Replacements in a minibinder for a ClpX-type ZB domain-containing protein

The target was a ClpX-type ZB domain-containing protein from Nocardioides: MRRLVVDSKLENKICSFCGRPGSRRNRLAGGLGAMICFECLEWYYEDSRSSARVAKRTRPVWDEMTDTELLAKLPLIVKSAEQNQAFVIDWIGLIRARKISWAQIGSVLGVSRQAAWERFAAHHRGDDTPAKAGS

The starting binder, our first template, was: QWEIKERENKYPKAYDLPDVDVRKGKEIWVAARATFSKDGKLNYVSGNIILEDKIHSFSAEPIKNLKDALKAIEEAIEIVQ

Here is the predicted structure of the unmutated complex.
Amino acid sequence: MRRLVVDSKLENKICSFCGRPGSRRNRLAGGLGAMICFECLEWYYEDSRSSARVAKRTRPVWDEMTDTELLAKLPLIVKSAEQNQAFVIDWIGLIRARKISWAQIGSVLGVSRQAAWERFAAHHRGDDTPAKAGS
Amino acid sequence: QWEIKERENKYPKAYDLPDVDVRKGKEIWVAARATFSKDGKLNYVSGNIILEDKIHSFSAEPIKNLKDALKAIEEAIEIVQ
């Protein structure tokens, strides 16, 4: 009997390269926010080793897409951007859990302590008072 | 309707399964892929259904062939409506 799973709330992450959801059979590997499934990883590995396919890569992949395909990709691209932003927020949470100051976070991002706090503190409710953070 | 496209993978064999339909006056966009391994152990379909500005991810396993994959997509569409 076939097992069908539907995820209408998108709680599972999608592959940043093909848009399909991760699963036990096609797991996602993470990088600095991007996710790649095993099938995409294998495809790009073989593509990189094919001299003929390397020589043929002279135009963007979207040149061959129909209008329908192009439009269908857009919601998935938006979802991928949201996944990356959520990763930034989670990463800052890990940094804050180590008691690293908003001043240090601002420094590595090239912004002030206040700017870093204003951008990220709402997602980490215990950090909503930058004057208390000190540095 | 989208063209079914065999991917240029020697492992596993995969087919892109586009399907676009209008149902109950609403446009349904599907971007799915059916994947078949040579040994028959990696046979599934997965993808996304876009309906009323929402994305619904789905997967179904095992599938027997492309026809079975299309049936699974239809089942997923019925669930999200």

All structures and outcomes here were computed, so statements about binding reflect the predicted quality of an interface, with no experiment behind them.

1. All told, the W29M/D53G variant was predicted to bind the target more strongly. In the binder's third strand, Trp29 had rested against target Thr68, Leu71 and Ala72, whereas Met29 reached only Ala72. Binder loop position 53 made no steady target contact as aspartate or glycine. The contacts therefore did not explain the gain. Glycine may have eased a turn, but neither replacement was tested alone. This variant became the template.

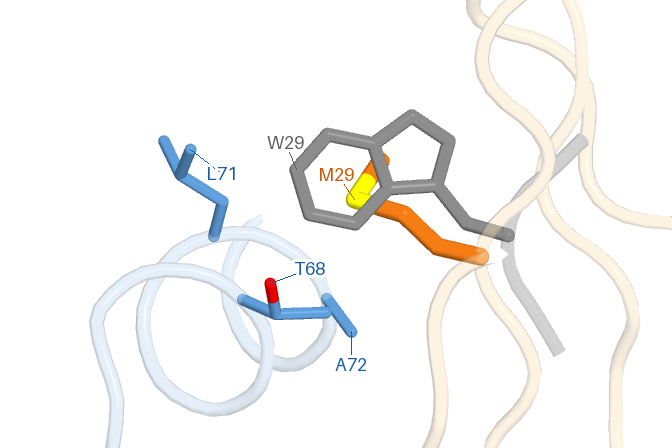
W29M beside target Thr68, Leu71 and Ala72, with the old side chain gray, the new one orange and target residues blue. In every panel, a dashed line is a polar contact in that particular model; the text counts only contacts that most of the models share.

2. V20K/S59T greatly weakened predicted binding, and the template stayed. Binder Val20, in the second strand, had leaned on target Thr68, while Ser59, in the fifth, had paired its backbone with that of target Val5. The variant could not be placed reliably on the target, so we had no new contacts to read. A long, charged lysine may have fitted poorly where a compact valine had sat.

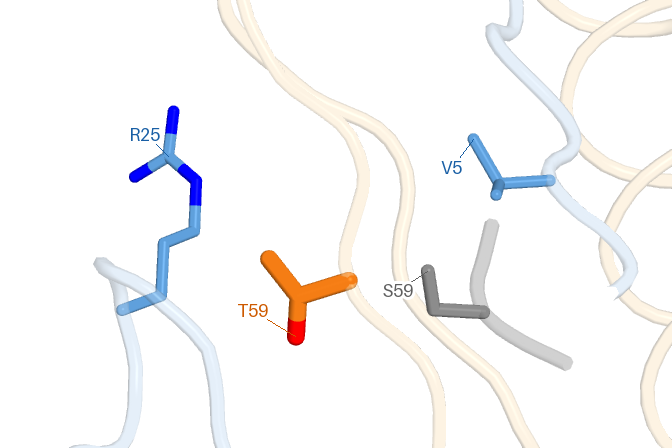
S59T near target Val5 and Arg25, with the variant laid onto the template's pose.

3. V20E/S59T came out as probably far looser than the template and was dropped. Again, the modelled complex had no trustworthy arrangement. Both charges had now fared badly at binder position 20, suggesting that the loss of valine's nonpolar contact with target Thr68 mattered more than the sign of the charge. Both trials included S59T, however, so they could not settle the cause by themselves.

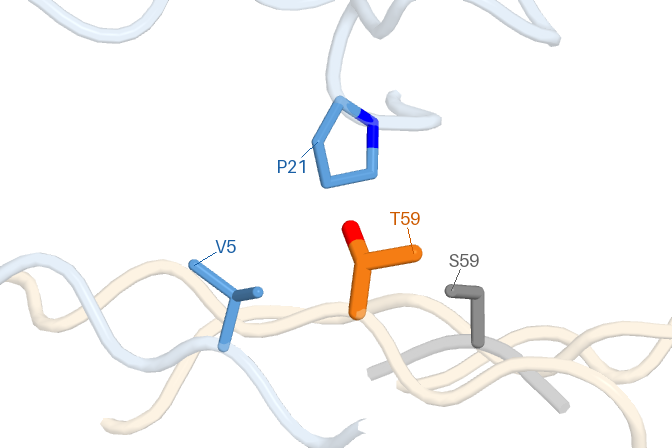
S59T with target Val5 and Pro21.

4. The takeaway for S57Y was that predicted binding deteriorated. In the binder's fifth strand, Ser57 had paired with the backbone of target Asp7 and touched Pro21. Tyr57 kept both contacts and also reached target Leu10 and Ile14. Elsewhere, though, binder Tyr44 lost its packing against target Glu39, as did binder Glu61 against target Arg25. Making room for the ring may have shifted the wider interface. Serine stayed.

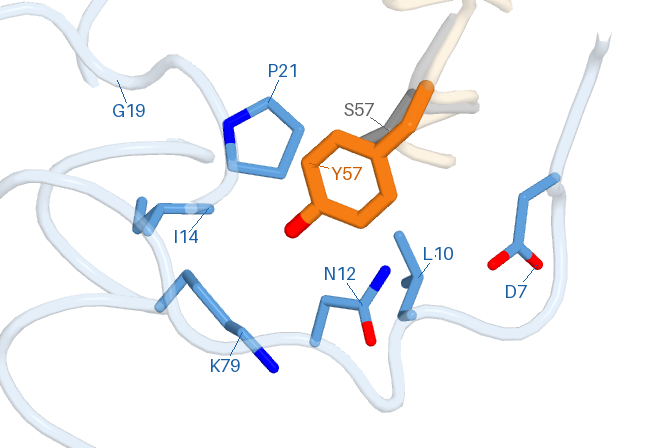
S57Y among target Asp7, Leu10, Ile14 and Pro21.

5. The binder next received K5D/F58V, and the computed outcome for binding was a decline. Lys5, in its first strand, had formed a salt bridge with target Glu69; Asp5, carrying the same charge as that glutamate, found no steady partner. In the fifth strand, Phe58 had covered target Val6, while the smaller Val58 only grazed target Leu4 and Val5. Either loss could have contributed, and neither replacement was kept.

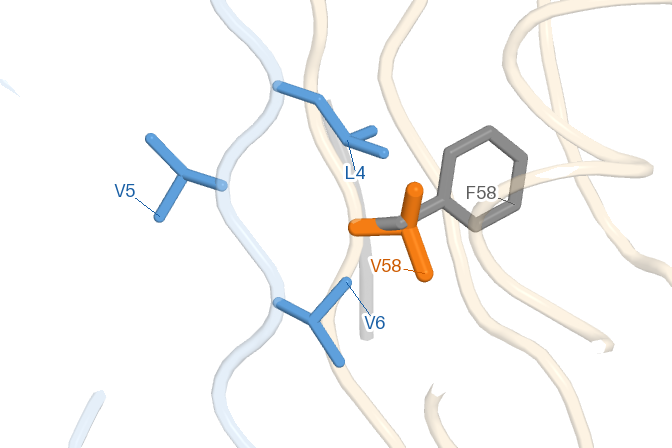
F58V beside target Leu4, Val5 and Val6.

6. As for N9F/R33F, it sharply weakened predicted affinity and was set aside. Binder Asn9, in the first strand, had no steady contact in this template, and Phe9 reached target Trp43. In the third strand, Phe33 lay against target Arg20 as Arg33 had, without the like charge. Locally, both looked attractive. Yet binder Arg7 left target Trp43, Val20 left target Thr68, and Tyr44 lost its hydrogen bond to target Glu39, suggesting that one or both rings disturbed the overall fit.

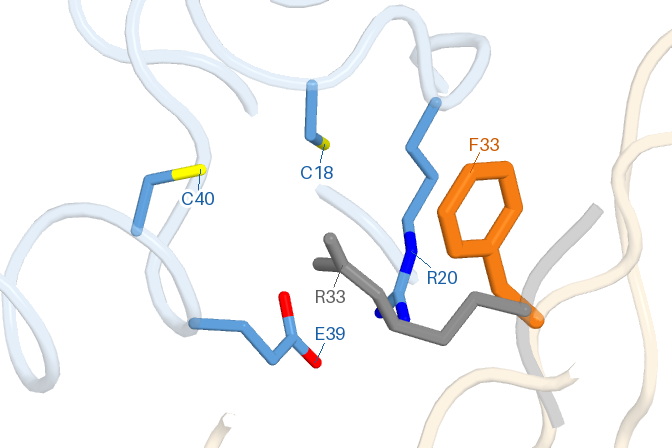
R33F with target Cys18, Arg20, Glu39 and Cys40.

7. Overall, the D19R/M29W variant was expected to bind more strongly, and it became the template. The restored binder Trp29 lay against target Leu71 as well as Ala72, covering more nonpolar surface than methionine. Position 19, in the binder's second strand, only brushed target Thr68 before and after. Meanwhile, binder Glu3 gained hydrogen bonds to target Thr66 and Thr68. A better fit along this patch was plausible, although the credit could not be divided between the replacements.

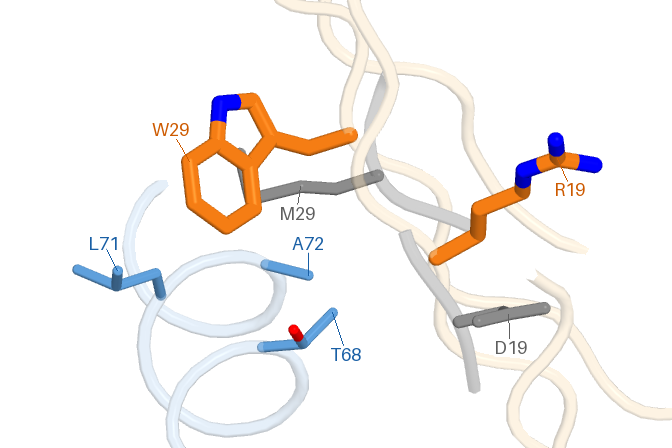
M29W and D19R near target Thr68, Leu71 and Ala72.

8. G47Y/D68M severely weakened modelled binding and was discarded. Gly47, in the binder's fourth strand, had been just within reach of target Arg20 and Pro21, and Asp68, in its helix, had formed a salt bridge with target Arg2. No dependable placement emerged for the variant. Tyrosine may have crowded a tight space, and methionine could not supply the negative charge, but their separate effects remained unknown.

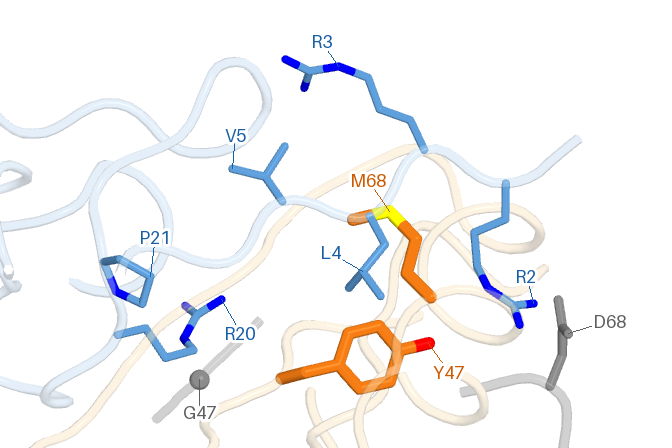
G47Y and D68M near target Arg2, Arg20 and Pro21, with the variant laid onto the template's pose.

9. Y11F/S59T was probably indistinguishable from the template in predicted binding, and was not adopted. Binder loop residue 11 skimmed target Glu42 with or without its hydroxyl. Thr59 preserved serine's backbone hydrogen bond to target Val5, a bond that needs no particular side chain. Since threonine was tolerated here, the charged replacements of binder Val20 became the likelier cause of the large declines in trials 2 and 3.

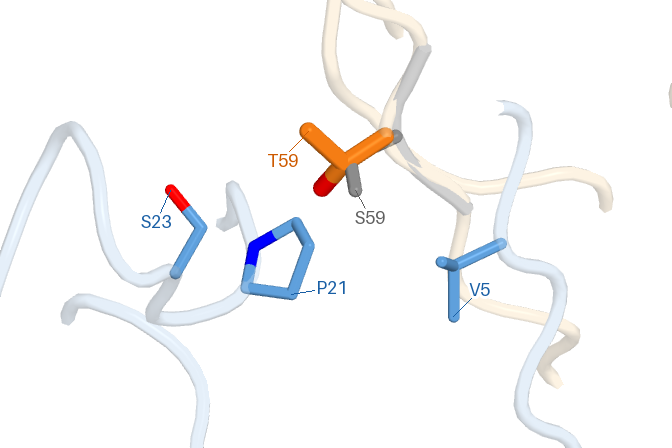
S59T beside target Val5, Pro21 and Ser23.

10. For R33P/L42F, the message was that computed binding deteriorated, so the template stood. Binder Pro33 stayed against target Arg20, exchanging arginine's like charge for a backbone hydrogen bond. Loop residue Phe42 touched target Arg25, as leucine had. However, binder Glu3 lost its hold on target Thr66 and Thr68. Proline lacks a backbone amide hydrogen and often distorts strands, which might have contributed to that shift.

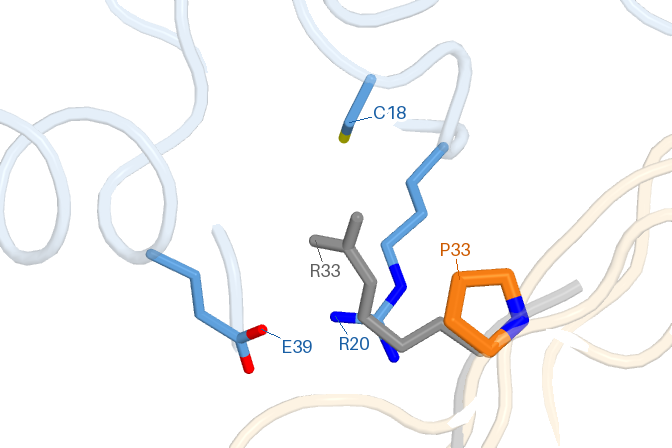
R33P with target Cys18, Arg20 and Glu39.

11. N9F/R33F was then applied to the newer template, and the predicted outcome was a steep decline in binding. Here binder Asn9 had touched target Trp43, whereas Phe9 met target Lys56 instead. Phe33 lost arginine's contact with target Arg20. Binder Thr35, Leu42 and Ser46 also lost their respective contacts with target Glu39, Arg25 and Arg20. The pair had now done poorly on two templates, apparently by unsettling the surrounding interface, and was dropped again.

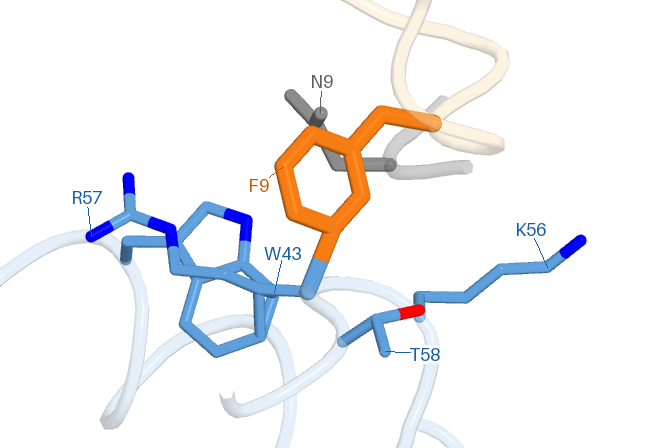
N9F near target Trp43 and Lys56, with the old binder laid onto the new pose.

12. Turning to E3K, it weakened predicted affinity for the target. Glu3, in the binder's first strand, had hydrogen-bonded to target Thr66 and Thr68 and rested against the latter. Lys3 made no lasting contact. A carboxylate can accept hydrogen bonds from threonine hydroxyls, while lysine's charged amine cannot. With only one replacement involved, this was good reason to think those bonds mattered, and Glu3 stayed.

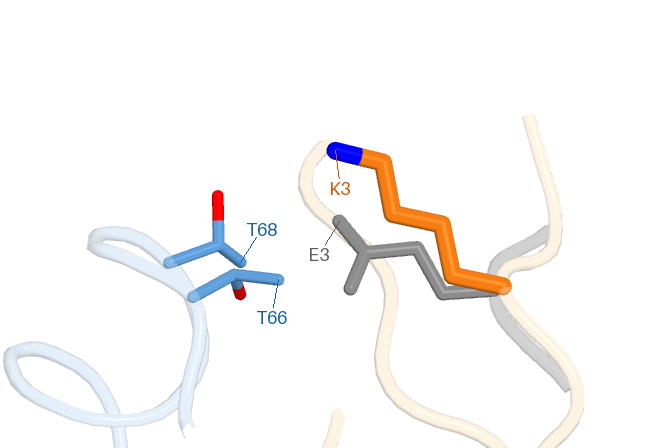
E3K beside target Thr66 and Thr68.

13. All told, the P12R variant was predicted to bind more strongly. Pro12, at the start of the binder's second strand, had scarcely reached target Glu42. Arg12 formed a salt bridge with it and lay against both Glu42 and Trp43 of the target. Binder Asn9 and Tyr11 also engaged that glutamate, and Arg7 returned to the tryptophan. Arginine's reach and positive charge seemed to suit this acidic helix, though removing proline may also have helped. This became the template.

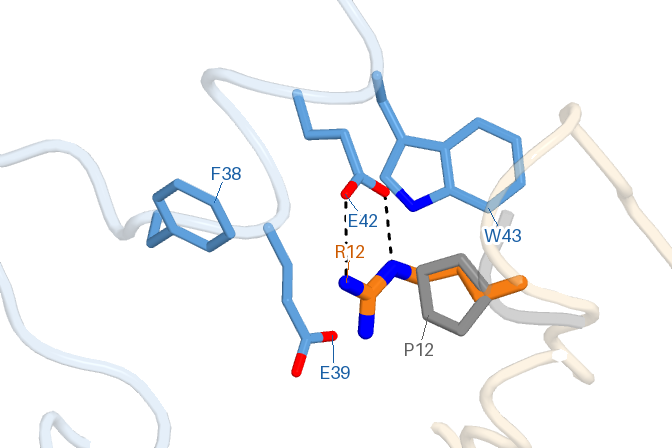
P12R among target Phe38, Glu39, Glu42 and Trp43.

14. K10N/H56T left predicted binding essentially unchanged. In a binder loop, Lys10 had rested on target Glu46, and Asn10 hydrogen-bonded to it instead. In the fifth strand, His56 had both packed against and hydrogen-bonded to target Ser8, while Thr56 made only glancing contact with target Val6, Asp7 and Ser8. A gain may have offset a loss, or both effects may have been small. The template was retained.

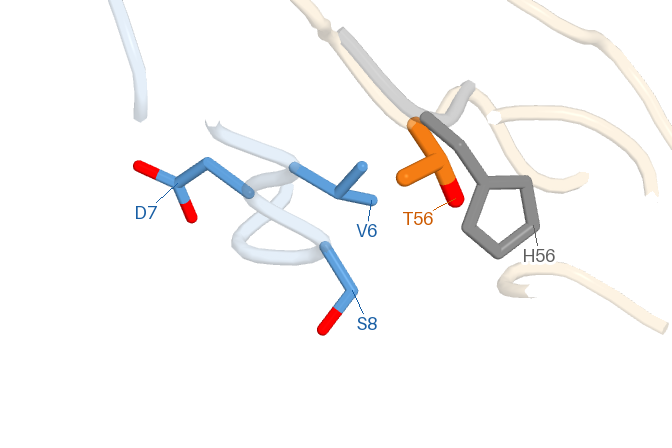
H56T alongside target Val6, Asp7 and Ser8.

15. L42H/E75M was probably no tighter or looser than the template in the model, and was not carried forward. Binder His42 kept leucine's contact with target Arg25 and added a hydrogen bond. In the binder's helix, Met75 gave up glutamate's salt bridge with target Arg2 for nonpolar contact with target Leu4. Both positions thus seemed to accept different chemistry, at least when changed together.

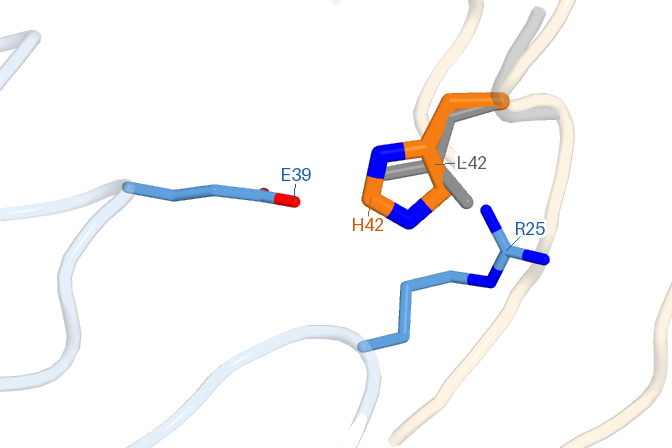
L42H with target Arg25 and Glu39.

16. The upshot of E8S/I55G was that predicted binding deteriorated, leaving the template in place. Binder position 8, in the first strand, hardly met target Trp43 in either form. By contrast, Ile55 in the fifth strand had nestled against target Pro75, Leu76 and Lys79, and Gly55 merely brushed target Asp7 and Ser8. Losing a branched, nonpolar side chain that favors strands was the likelier explanation, although it was not tested alone.

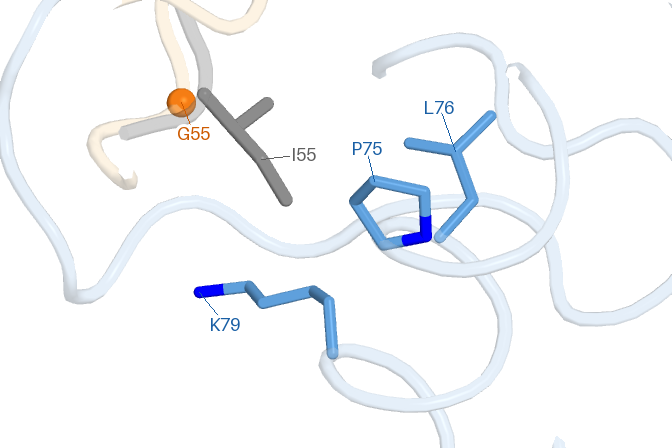
I55G near target Pro75, Leu76 and Lys79.

17. The binder was given R33L/A60E, and the modelled outcome for binding was a decline. Leu33 retained arginine's contact with target Arg20 without its charge. In the fifth strand, Ala60 had touched target Arg2 and Leu4; Glu60 added target Arg3 and a salt bridge to Arg2. But the binder's helix lost contacts from Asp68 and Ala72 to target Arg2, and from Ile79 to target Leu4. Glutamate may have competed with the helix, or Arg33 may have been missed. Neither replacement was kept.

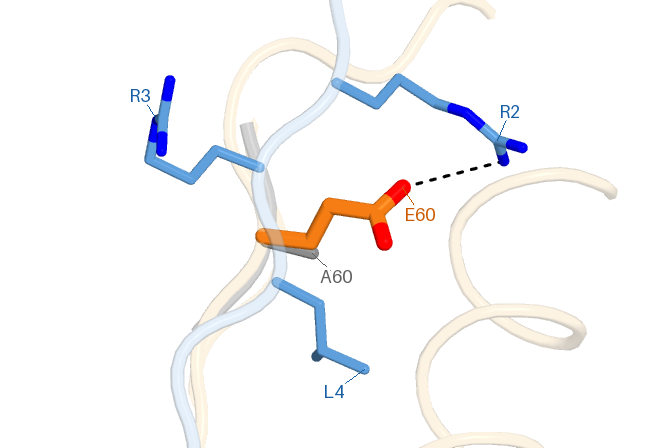
A60E beside target Arg2, Arg3 and Leu4.

18. As for P18A/S59T, it improved predicted affinity and was kept. Binder Pro18, in the second strand, had pressed against target Glu69, which Ala18 only grazed. Binder Lys5 now lay against that glutamate, and Ser46 regained a hydrogen bond to target Arg20. Thr59 maintained the backbone pairing with target Val5. Removing proline may have let this region settle, and threonine suits strands, but neither effect was isolated.

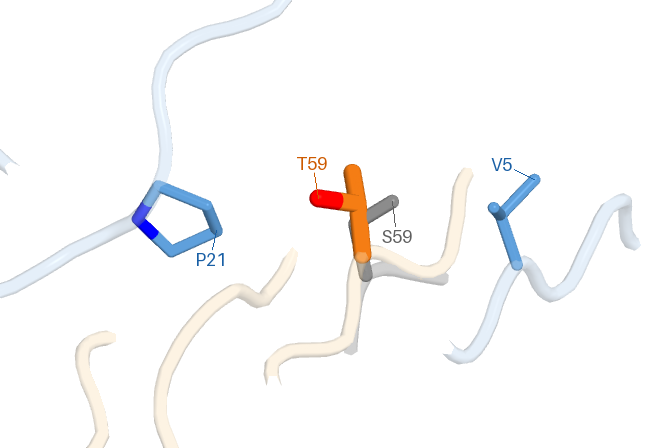
S59T next to target Val5 and Pro21.

That variant was the best overall, predicted to bind far better than the start. It carried P12R/P18A/D19R/D53G/S59T, with Trp29 restored, and its sequence was: QWEIKERENKYRKAYDLARVDVRKGKEIWVAARATFSKDGKLNYVSGNIILEGKIHSFTAEPIKNLKDALKAIEEAIEIVQ

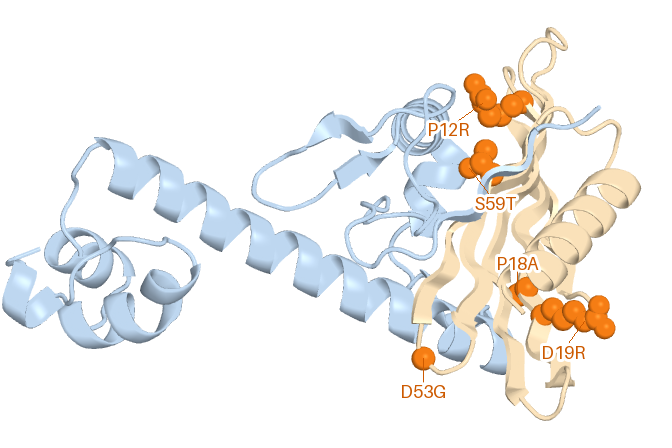
The final complex, with the target pale blue, the binder pale orange and side chains differing from the start as orange spheres.

So what did this target want from a binder? The predictions favored a strand running along its N-terminal segment, with the backbones of binder Ser57, Thr59 and Glu61 paired to target Asp7, Val5 and Arg3. Around that pairing, binder Phe58, Ala60 and Ile79 covered target Leu4 and Val6, while acidic Asp68 and Glu75 met target Arg2. Nonpolar binder Val20, Trp29, Ile50 and Ile55 lined the target's helical surface from Thr68 to Lys79.

The predictions also favored well-matched polar groups. Binder Glu3 supplied an acceptor for target Thr66 and Thr68. Positive Lys5, Arg7 and Arg12 faced the target's acidic residues, with both arginines against target Trp43. Hydroxyl-bearing binder Thr35, Tyr44 and Ser46 formed the hydrogen-bond network around target Glu39 and Arg20.

The clearest things to avoid in the binder were lysine at position 3 and tyrosine at 57, each tested alone. Paired replacements also argued against a charge at 20, an acid at 5 or 60, bulk at 47, smaller side chains at 55 and 58, and phenylalanines at 9 and 33. Every variant that replaced Arg33 fared worse, despite its closeness to target Arg20, though each carried a second replacement. In these predictions, a new local contact often failed to pay when established contacts were lost elsewhere.